# Changing a minibinder against a Burkholderia DUF3850 protein

The target is a DUF3850 domain-containing protein from Burkholderia.

Target sequence: MPAAHDLKCRPEQFDAIEAGRKTFEYRCDDRGYETDDVLVLHRFDPKTLTYTGRKVAVRVLSTLKAGFGLPDGYCVMSIKVIA

Starting binder sequence: PLFDFDADELFGPYYIDTDDDEPLGMFLFPSKSGYALASVFSVDGVRAYLLDADGYVLDELSEEEFNAALQEIYEERGYEEYYEAFAKLDDYNQ

The predicted pose of the binder on its target:
């Protein structure tokens, strides 16, 4: 069953994803991300440890979990903004 | 060129513009010898390339060829340097 994940996203990456300029996510696969999952990205500034209050939802279109230089335990996801 | 890069820029996912309308993700693995390897992600899968020092594609690689060539870069730079660079990229998102 598809899952929804609430994740922090740094301002620069958040802004790029929201604008459609960044179409992938690279993360430790600590939650077992799968195709059709939803990532609810919360804009978070790690330098000040503050949330800006903005969020964006993206759908995972595909995953890569091994090969092509990817370290063990990490994944790359192709994503598309849904809301 | 596929990607204009600096040998001092260690590994990173980058955006690239292509001939199609959709931006793609890419990891780049520059060697200290001036060539680079690139893996390019799309919904259709991963394509892998050998790049010259100016970022032009010299060859498209199979997964097996890419992984073997990447091992040479690991020997040149050290696996720990590579892993730390990837882990630092993840530090942008938590």
């Amino acid at each position: 069953m598809p899952a929804a994940h609430d994740l922090k996203c740094r301002p620069e990456q958040f802004d790029a994803i929201e604008a459609g300029r960044k179409t992938f996510e690279y993360r430790c696969d600590d939650r077992g991300y799968e195709t059709d999952d939803v990532l609810v990205l919360h804009r978070f500034d790690p330098k000040t440890l503050t949330y800006t209050g903005r969020k964006v939802a993206v759908r995972v279109l595909s995953t890569l979990k091994a090969g092509f230089g990817l370290p063990d335990g990490y994944c790359v996801m192709s994503i598309k903004v849904i809301a | 060129p596929l990607f204009d890069f600096d040998a001092d820029e260690l590994f990173g996912p980058y955006y690239i513009d292509t001939d199609d309308d959709e931006p793609l993700g890419m990891f780049l693995f520059p060697s200290k010898s001036g060539y680079a390897l690139a893996s390019v992600f799309s919904v259709d899968g991963v394509r892998a390339y050998l790049l010259d020092a100016d970022g032009y594609v010299l060859d498209e690689l199979s997964e097996e060829e890419f992984n073997a060539a990447l091992q040479e870069i690991y020997e040149e730079r050290g696996y720990e340097e590579y892993y730390e660079a990837f882990a630092k990229l993840d530090d942008y998102n938590q």

All structures and outcomes here are computed predictions, and none has been confirmed by experiment.

## Asn93→Asp

The binder's Asn93, in the loop that ends the chain, rests against target Arg27. Would you keep the Asn93→Asp variant or drop it?

Either way; predicted binding doesn't shift, and the starting design remains the running best. Aspartate could in principle pair with arginine, but this one finds no lasting partner.

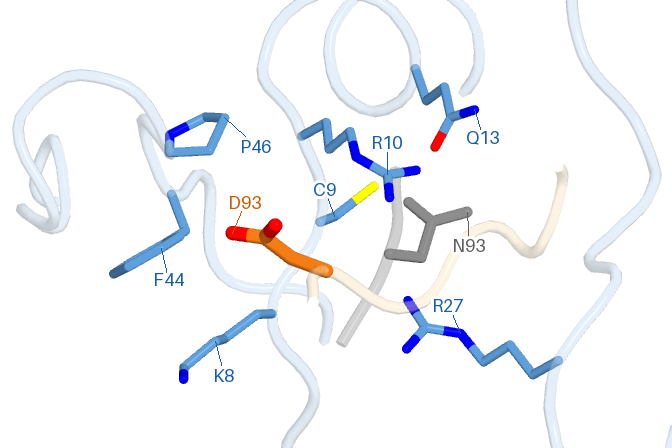
Asn93→Asp near target Lys8, Arg10 and Arg27, with the old side chain gray, the new one orange and target residues blue. Each close-up shows one of several predicted models, with close polar atoms joined by dashes; the text follows the consensus of the predictions, so the two can differ.

## Asp91→Gly

In the same loop, binder Asp91 only grazes target Arg10. Does Asp91→Gly sacrifice binding strength?

No, modelled strength is preserved, though the change is not carried forward. Gly91 forms backbone hydrogen bonds with target Arg10 and Tyr26, while binder Tyr82 loses its hold on target Gly69. The gains and losses may cancel.

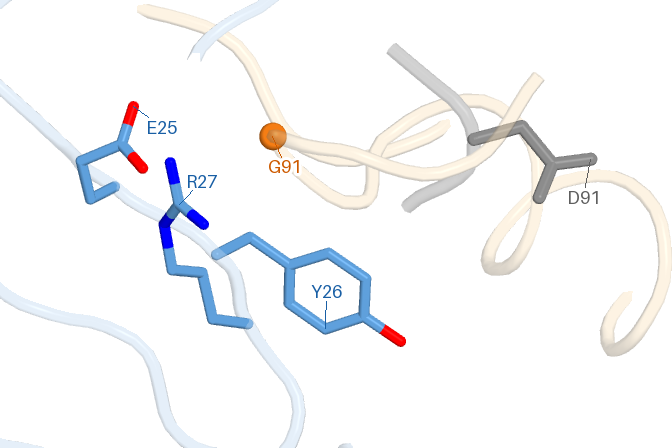
Asp91→Gly beside target Glu25, Tyr26 and Arg27.

## Phe27→Glu

Phe27, on the binder's second strand, lies against target Tyr26 and Val76. Tighter or looser binding after Phe27→Glu?

Looser, by prediction, so phenylalanine stays. The variant cannot be placed reliably on the target, leaving its contacts unknown. A likely reason for the loss is the cost of burying a charge against a largely nonpolar patch.

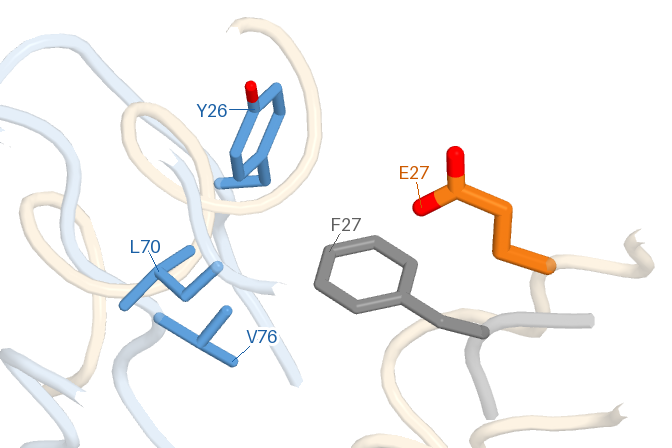
Phe27→Glu, overlaid on the earlier pose, with target Tyr26, Leu70 and Val76.

## Gly25→Leu

Nearby on that strand, binder Gly25 has no side chain and scarcely reaches target Phe24. Would you keep the Gly25→Leu variant or drop it?

Keep it; predicted binding improves, making this the running best. Leu25 nestles against target Phe24, Tyr26 and Val76. It probably fills a hydrophobic space that glycine leaves empty, outweighing the contacts lost by neighbouring binder residues.

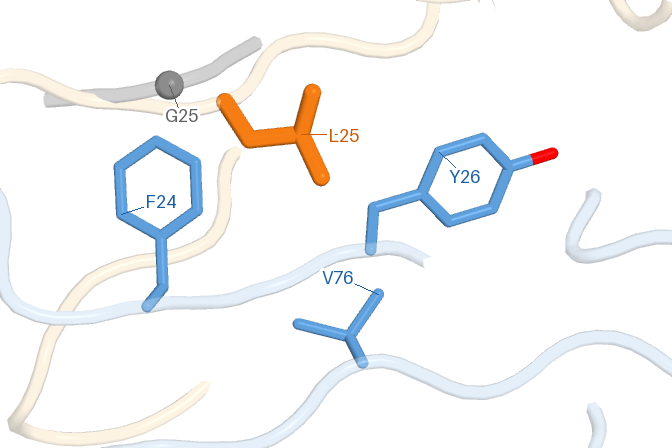
Gly25→Leu among target Phe24, Tyr26 and Val76.

## Val46→Ala

Val46, on the binder's fourth strand, touches target Phe68. Does Val46→Ala sacrifice binding strength?

No, computed strength is preserved, but without a gain valine stays. Alanine still meets the target's Phe68 ring, and binder Phe41 now reaches it too, perhaps making up for the smaller side chain.

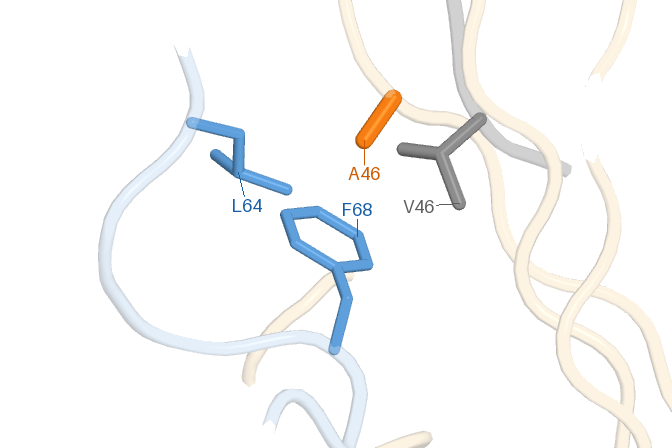
Val46→Ala with target Leu64 and Phe68.

## Ser39→Ala

Ser39, on the binder's third strand, sits against target Phe68 and hydrogen-bonds to its backbone. Tighter or looser binding after Ser39→Ala?

Neither, really, in the prediction, and serine is retained. Alanine keeps the packing but has no hydroxyl for the hydrogen bond, which suggests that this bond adds little.

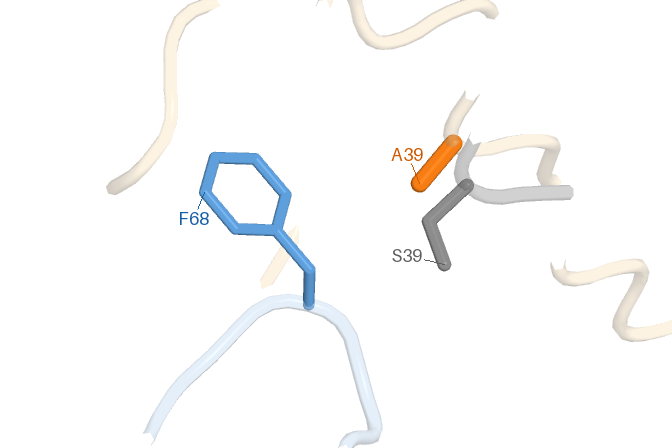
Ser39→Ala next to target Phe68.

## Phe41→Trp

Further along the third strand, binder Phe41 covers target Leu64 and Val76. Would you keep the Phe41→Trp variant or drop it?

Either way; modelled binding doesn't shift, so the running best stands. Tryptophan touches the same residues. There seems to be room for the larger ring, but little extra for it to cover.

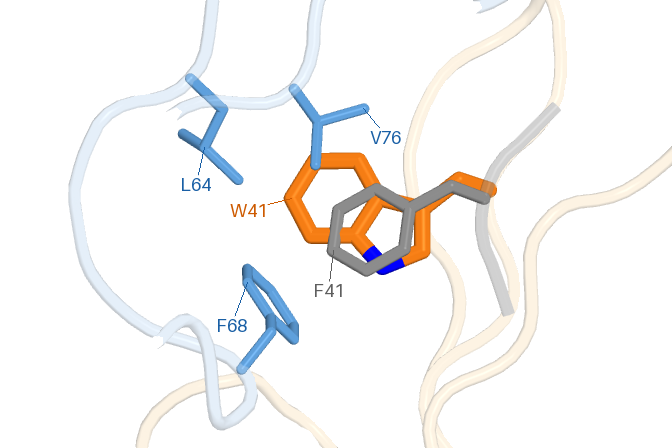
Phe41→Trp with target Leu64, Phe68 and Val76.

## Leu25→Val, Phe29→Tyr and Tyr92→Leu

On the binder's second strand, Leu25 contacts target Phe24, Tyr26 and Val76, and Phe29 lies on target Gly69. In the end loop, binder Tyr92 brushes target Arg10. Do Leu25→Val, Phe29→Tyr and Tyr92→Leu together sacrifice binding strength?

Yes, a great deal of predicted strength is sacrificed, and the variant is dropped. No dependable bound arrangement emerges. Valine may be too short for its patch, or the hydroxyl at position 29 may fit poorly, but no single change can be blamed.

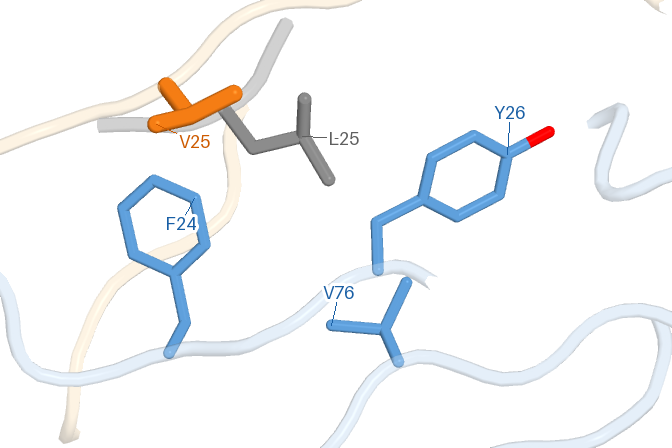
Leu25→Val, overlaid on the earlier pose, with target Phe24, Tyr26 and Val76.

## Leu25→Trp

Binder Leu25, spanning target Phe24, Tyr26 and Val76, now changes alone. Tighter or looser binding after Leu25→Trp?

Looser, as computed, so leucine stays. Tryptophan reaches target Phe24 and Val76 but misses Tyr26, and binder Pro23 comes away from target Arg21 and Lys22. The bulky ring probably keeps the strand from settling closely.

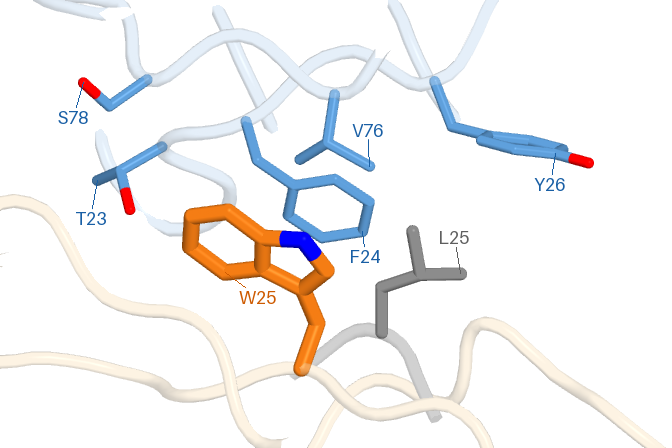
Leu25→Trp amid target Phe24, Tyr26 and Val76.

## Phe27→Met

In the running best, binder Phe27 meets target Tyr26, Gly69 and Leu70. Would you keep the Phe27→Met variant or drop it?

Either way; expected binding doesn't shift, and phenylalanine remains. Methionine holds on to target Tyr26 and Leu70, though not Gly69. Taken with the glutamate variant, this suggests that the position needs a hydrophobic side chain, which need not be aromatic.

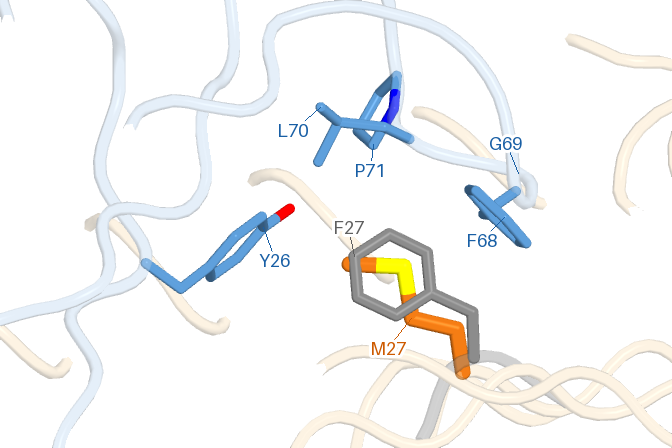
Phe27→Met near target Tyr26, Gly69 and Leu70.

## Pro23→Val

Pro23, on the binder's second strand, leans on target Arg21 and Lys22. Does Pro23→Val sacrifice binding strength?

No, predicted strength improves greatly, and this becomes the running best. Val23 keeps both contacts and adds a hydrogen bond between its backbone and that of target Arg21. Proline has no amide hydrogen to donate, whereas valine has one and also suits strands, which plausibly explains the gain.

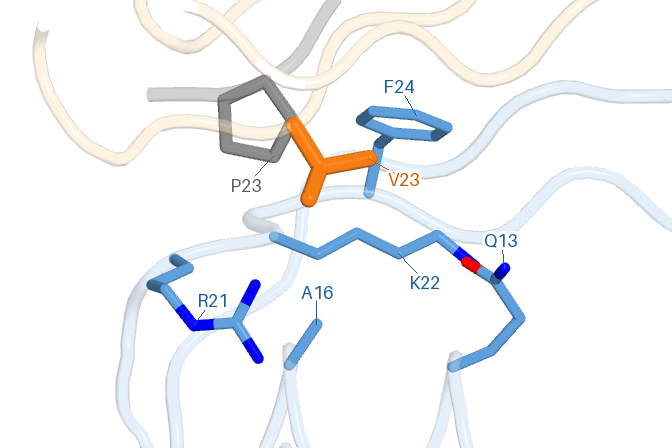
Pro23→Val beside target Arg21, Lys22 and Phe24.

## Glu63→Asp, Leu70→Ala and Leu89→Gln

In the binder's first helix, Glu63 touches target Phe68 and binder Leu70 skims target Gly69. In the end loop, binder Leu89 rests on target Tyr26. Tighter or looser binding after Glu63→Asp, Leu70→Ala and Leu89→Gln?

Neither, really, as modelled, and none is adopted. Asp63 still meets target Phe68, Ala70 has no stable contact, and Gln89 hardly reaches target Tyr26. The original side chains may matter little, although opposing effects could be hidden.

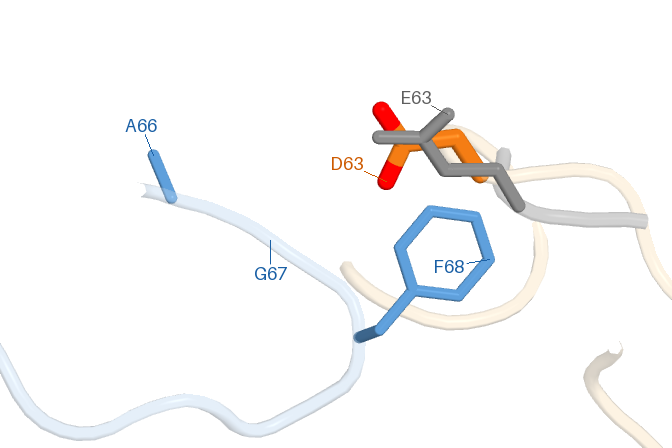
Glu63→Asp with target Ala66, Gly67 and Phe68.

## Phe86→Ile

Phe86, in the binder's second helix, presses on target Pro71, and its backbone hydrogen-bonds to target Tyr26. Would you keep the Phe86→Ile variant or drop it?

Either way; computed binding doesn't shift, leaving the running best unchanged. Isoleucine loses the hydrogen bond but still covers target Pro71, so a smaller nonpolar side chain appears sufficient.

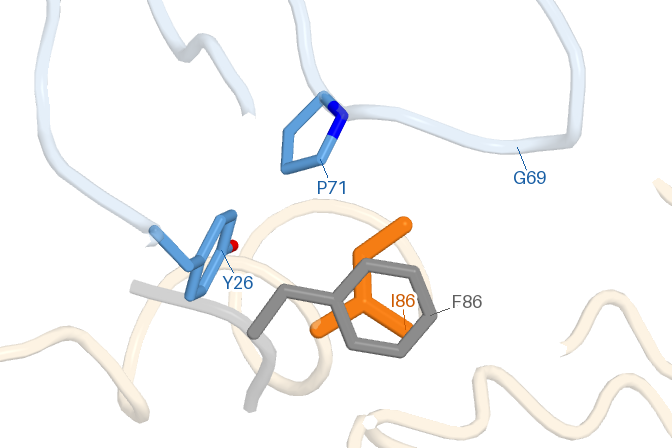
Phe86→Ile near target Tyr26, Gly69 and Pro71.

## Asp8→Ser, Phe11→Pro and Phe86→Leu

Asp8 and Phe11 sit in a binder loop with no regular target contact, while binder Phe86 engages target Pro71 and Tyr26. Do Asp8→Ser, Phe11→Pro and Phe86→Leu sacrifice binding strength?

No, modelled strength improves, and all three enter the running best. Leu86 keeps both the packing and the backbone hydrogen bond, and Ser8 and Pro11 stay off the interface. Binder Leu25 regains a contact with target Val76 that lapsed with Pro23→Val. These contacts don't clearly explain the gain or single out one change.

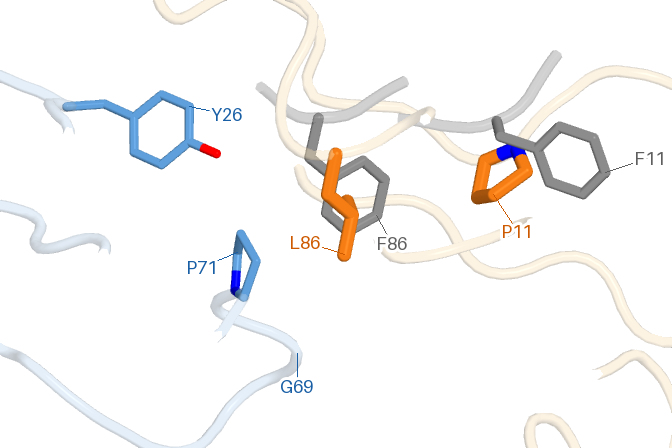
Phe86→Leu and Phe11→Pro, shown with target Tyr26, Gly69 and Pro71.

## Asp21→Asn

Asp21, on the binder's second strand, lies alongside the target's Arg21. Tighter or looser binding after Asp21→Asn?

Neither, really, according to the prediction, so aspartate stays. Neutral asparagine rests on the same arginine, implying that the negative charge is not essential here.

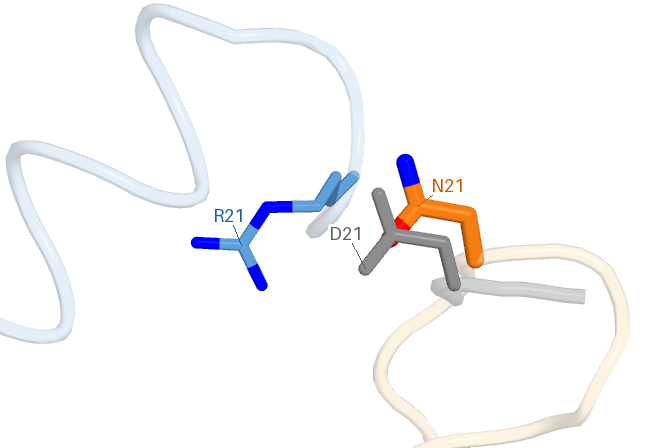
Asp21→Asn next to target Arg21.

## Leu70→Ile, Ala87→Trp and Asn93→His

Binder Leu70 lightly touches target Gly69. In the binder's end loop, Ala87 sits on target Tyr74 and Asn93 grazes target Arg27. Would you keep or drop a variant with Leu70→Ile, Ala87→Trp and Asn93→His?

Either way; predicted binding doesn't shift, and the changes are left behind. Ile70 remains marginal, Trp87 still meets target Tyr74, and His93 brushes target Arg10 instead. The added bulk apparently finds little new surface.

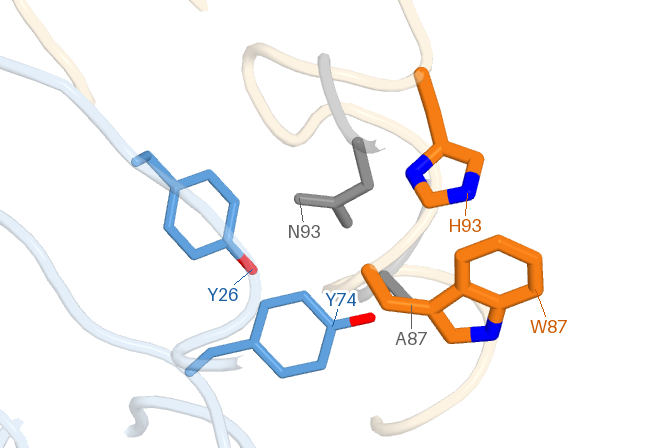
Asn93→His and Ala87→Trp, shown with target Tyr26 and Tyr74.

## Glu9→Ala and Leu89→Asp

Both positions are in binder loops: Glu9 has no consistent target contact, and Leu89 lies against target Tyr26. Do Glu9→Ala and Leu89→Asp sacrifice binding strength?

No, computed strength improves, and both are carried forward. Neither new residue holds a contact with the target, and binder Leu25 slips off target Val76. The contacts do not account for the gain, and either change could be responsible.

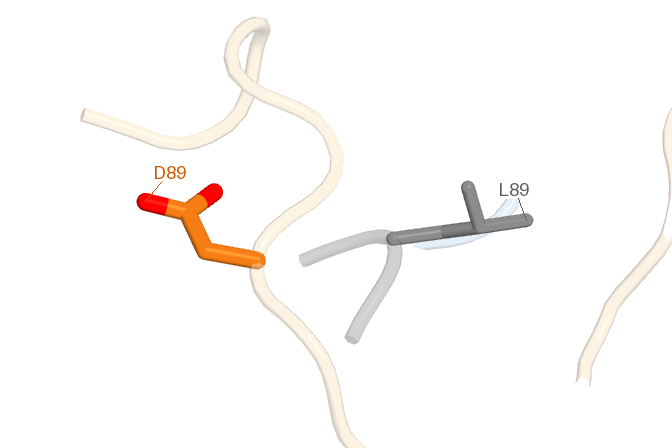
Leu89→Asp, with no target residue close enough to be drawn.

## The design overall

That last variant is the overall best, predicted to bind far better than the start and with a confidently modelled interface. It carries Asp8→Ser, Glu9→Ala, Phe11→Pro, Pro23→Val, Gly25→Leu, Phe86→Leu and Leu89→Asp.

Final binder sequence: PLFDFDASALPGPYYIDTDDDEVLLMFLFPSKSGYALASVFSVDGVRAYLLDADGYVLDELSEEEFNAALQEIYEERGYEEYYEALAKDDDYNQ

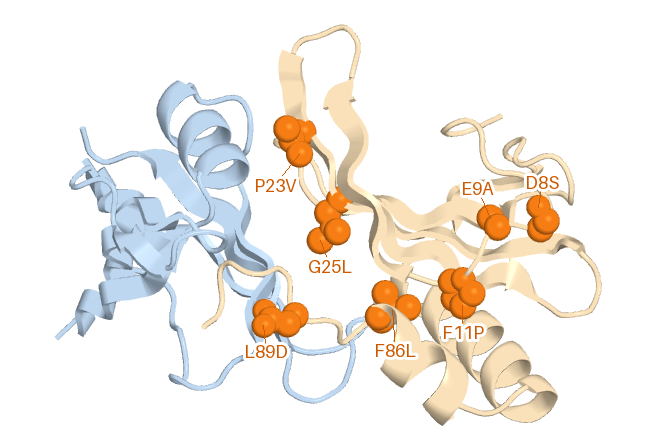
The whole final complex, with the target pale blue, the binder pale orange and side chains that differ from the start as orange spheres.

## What does this target want from a binder?

The predictions most clearly favor a well-fitted second strand. Binder position 23 does better with valine, whose backbone can bond to target Arg21, than with proline. Position 25 favors a medium-sized hydrophobic side chain, leucine, against target Phe24 and Tyr26. Position 27 accepts phenylalanine or methionine against target Tyr26 and Leu70.

The surrounding interface looks more tolerant. Binder positions 39, 46, 48, 63 and 66 enclose target Phe68, and alanine serves at either 39 or 46. Phenylalanine or tryptophan at binder position 41 covers target Leu64 and Val76, and a nonpolar side chain at 86 covers target Pro71. The loop changes in the final design help only as parts of groups, so they offer no rule for any one position.

The predictions argue against a negative charge at binder position 27, against leaving position 25 empty or overfilling it, and against combining Leu25→Val, Phe29→Tyr and Tyr92→Leu.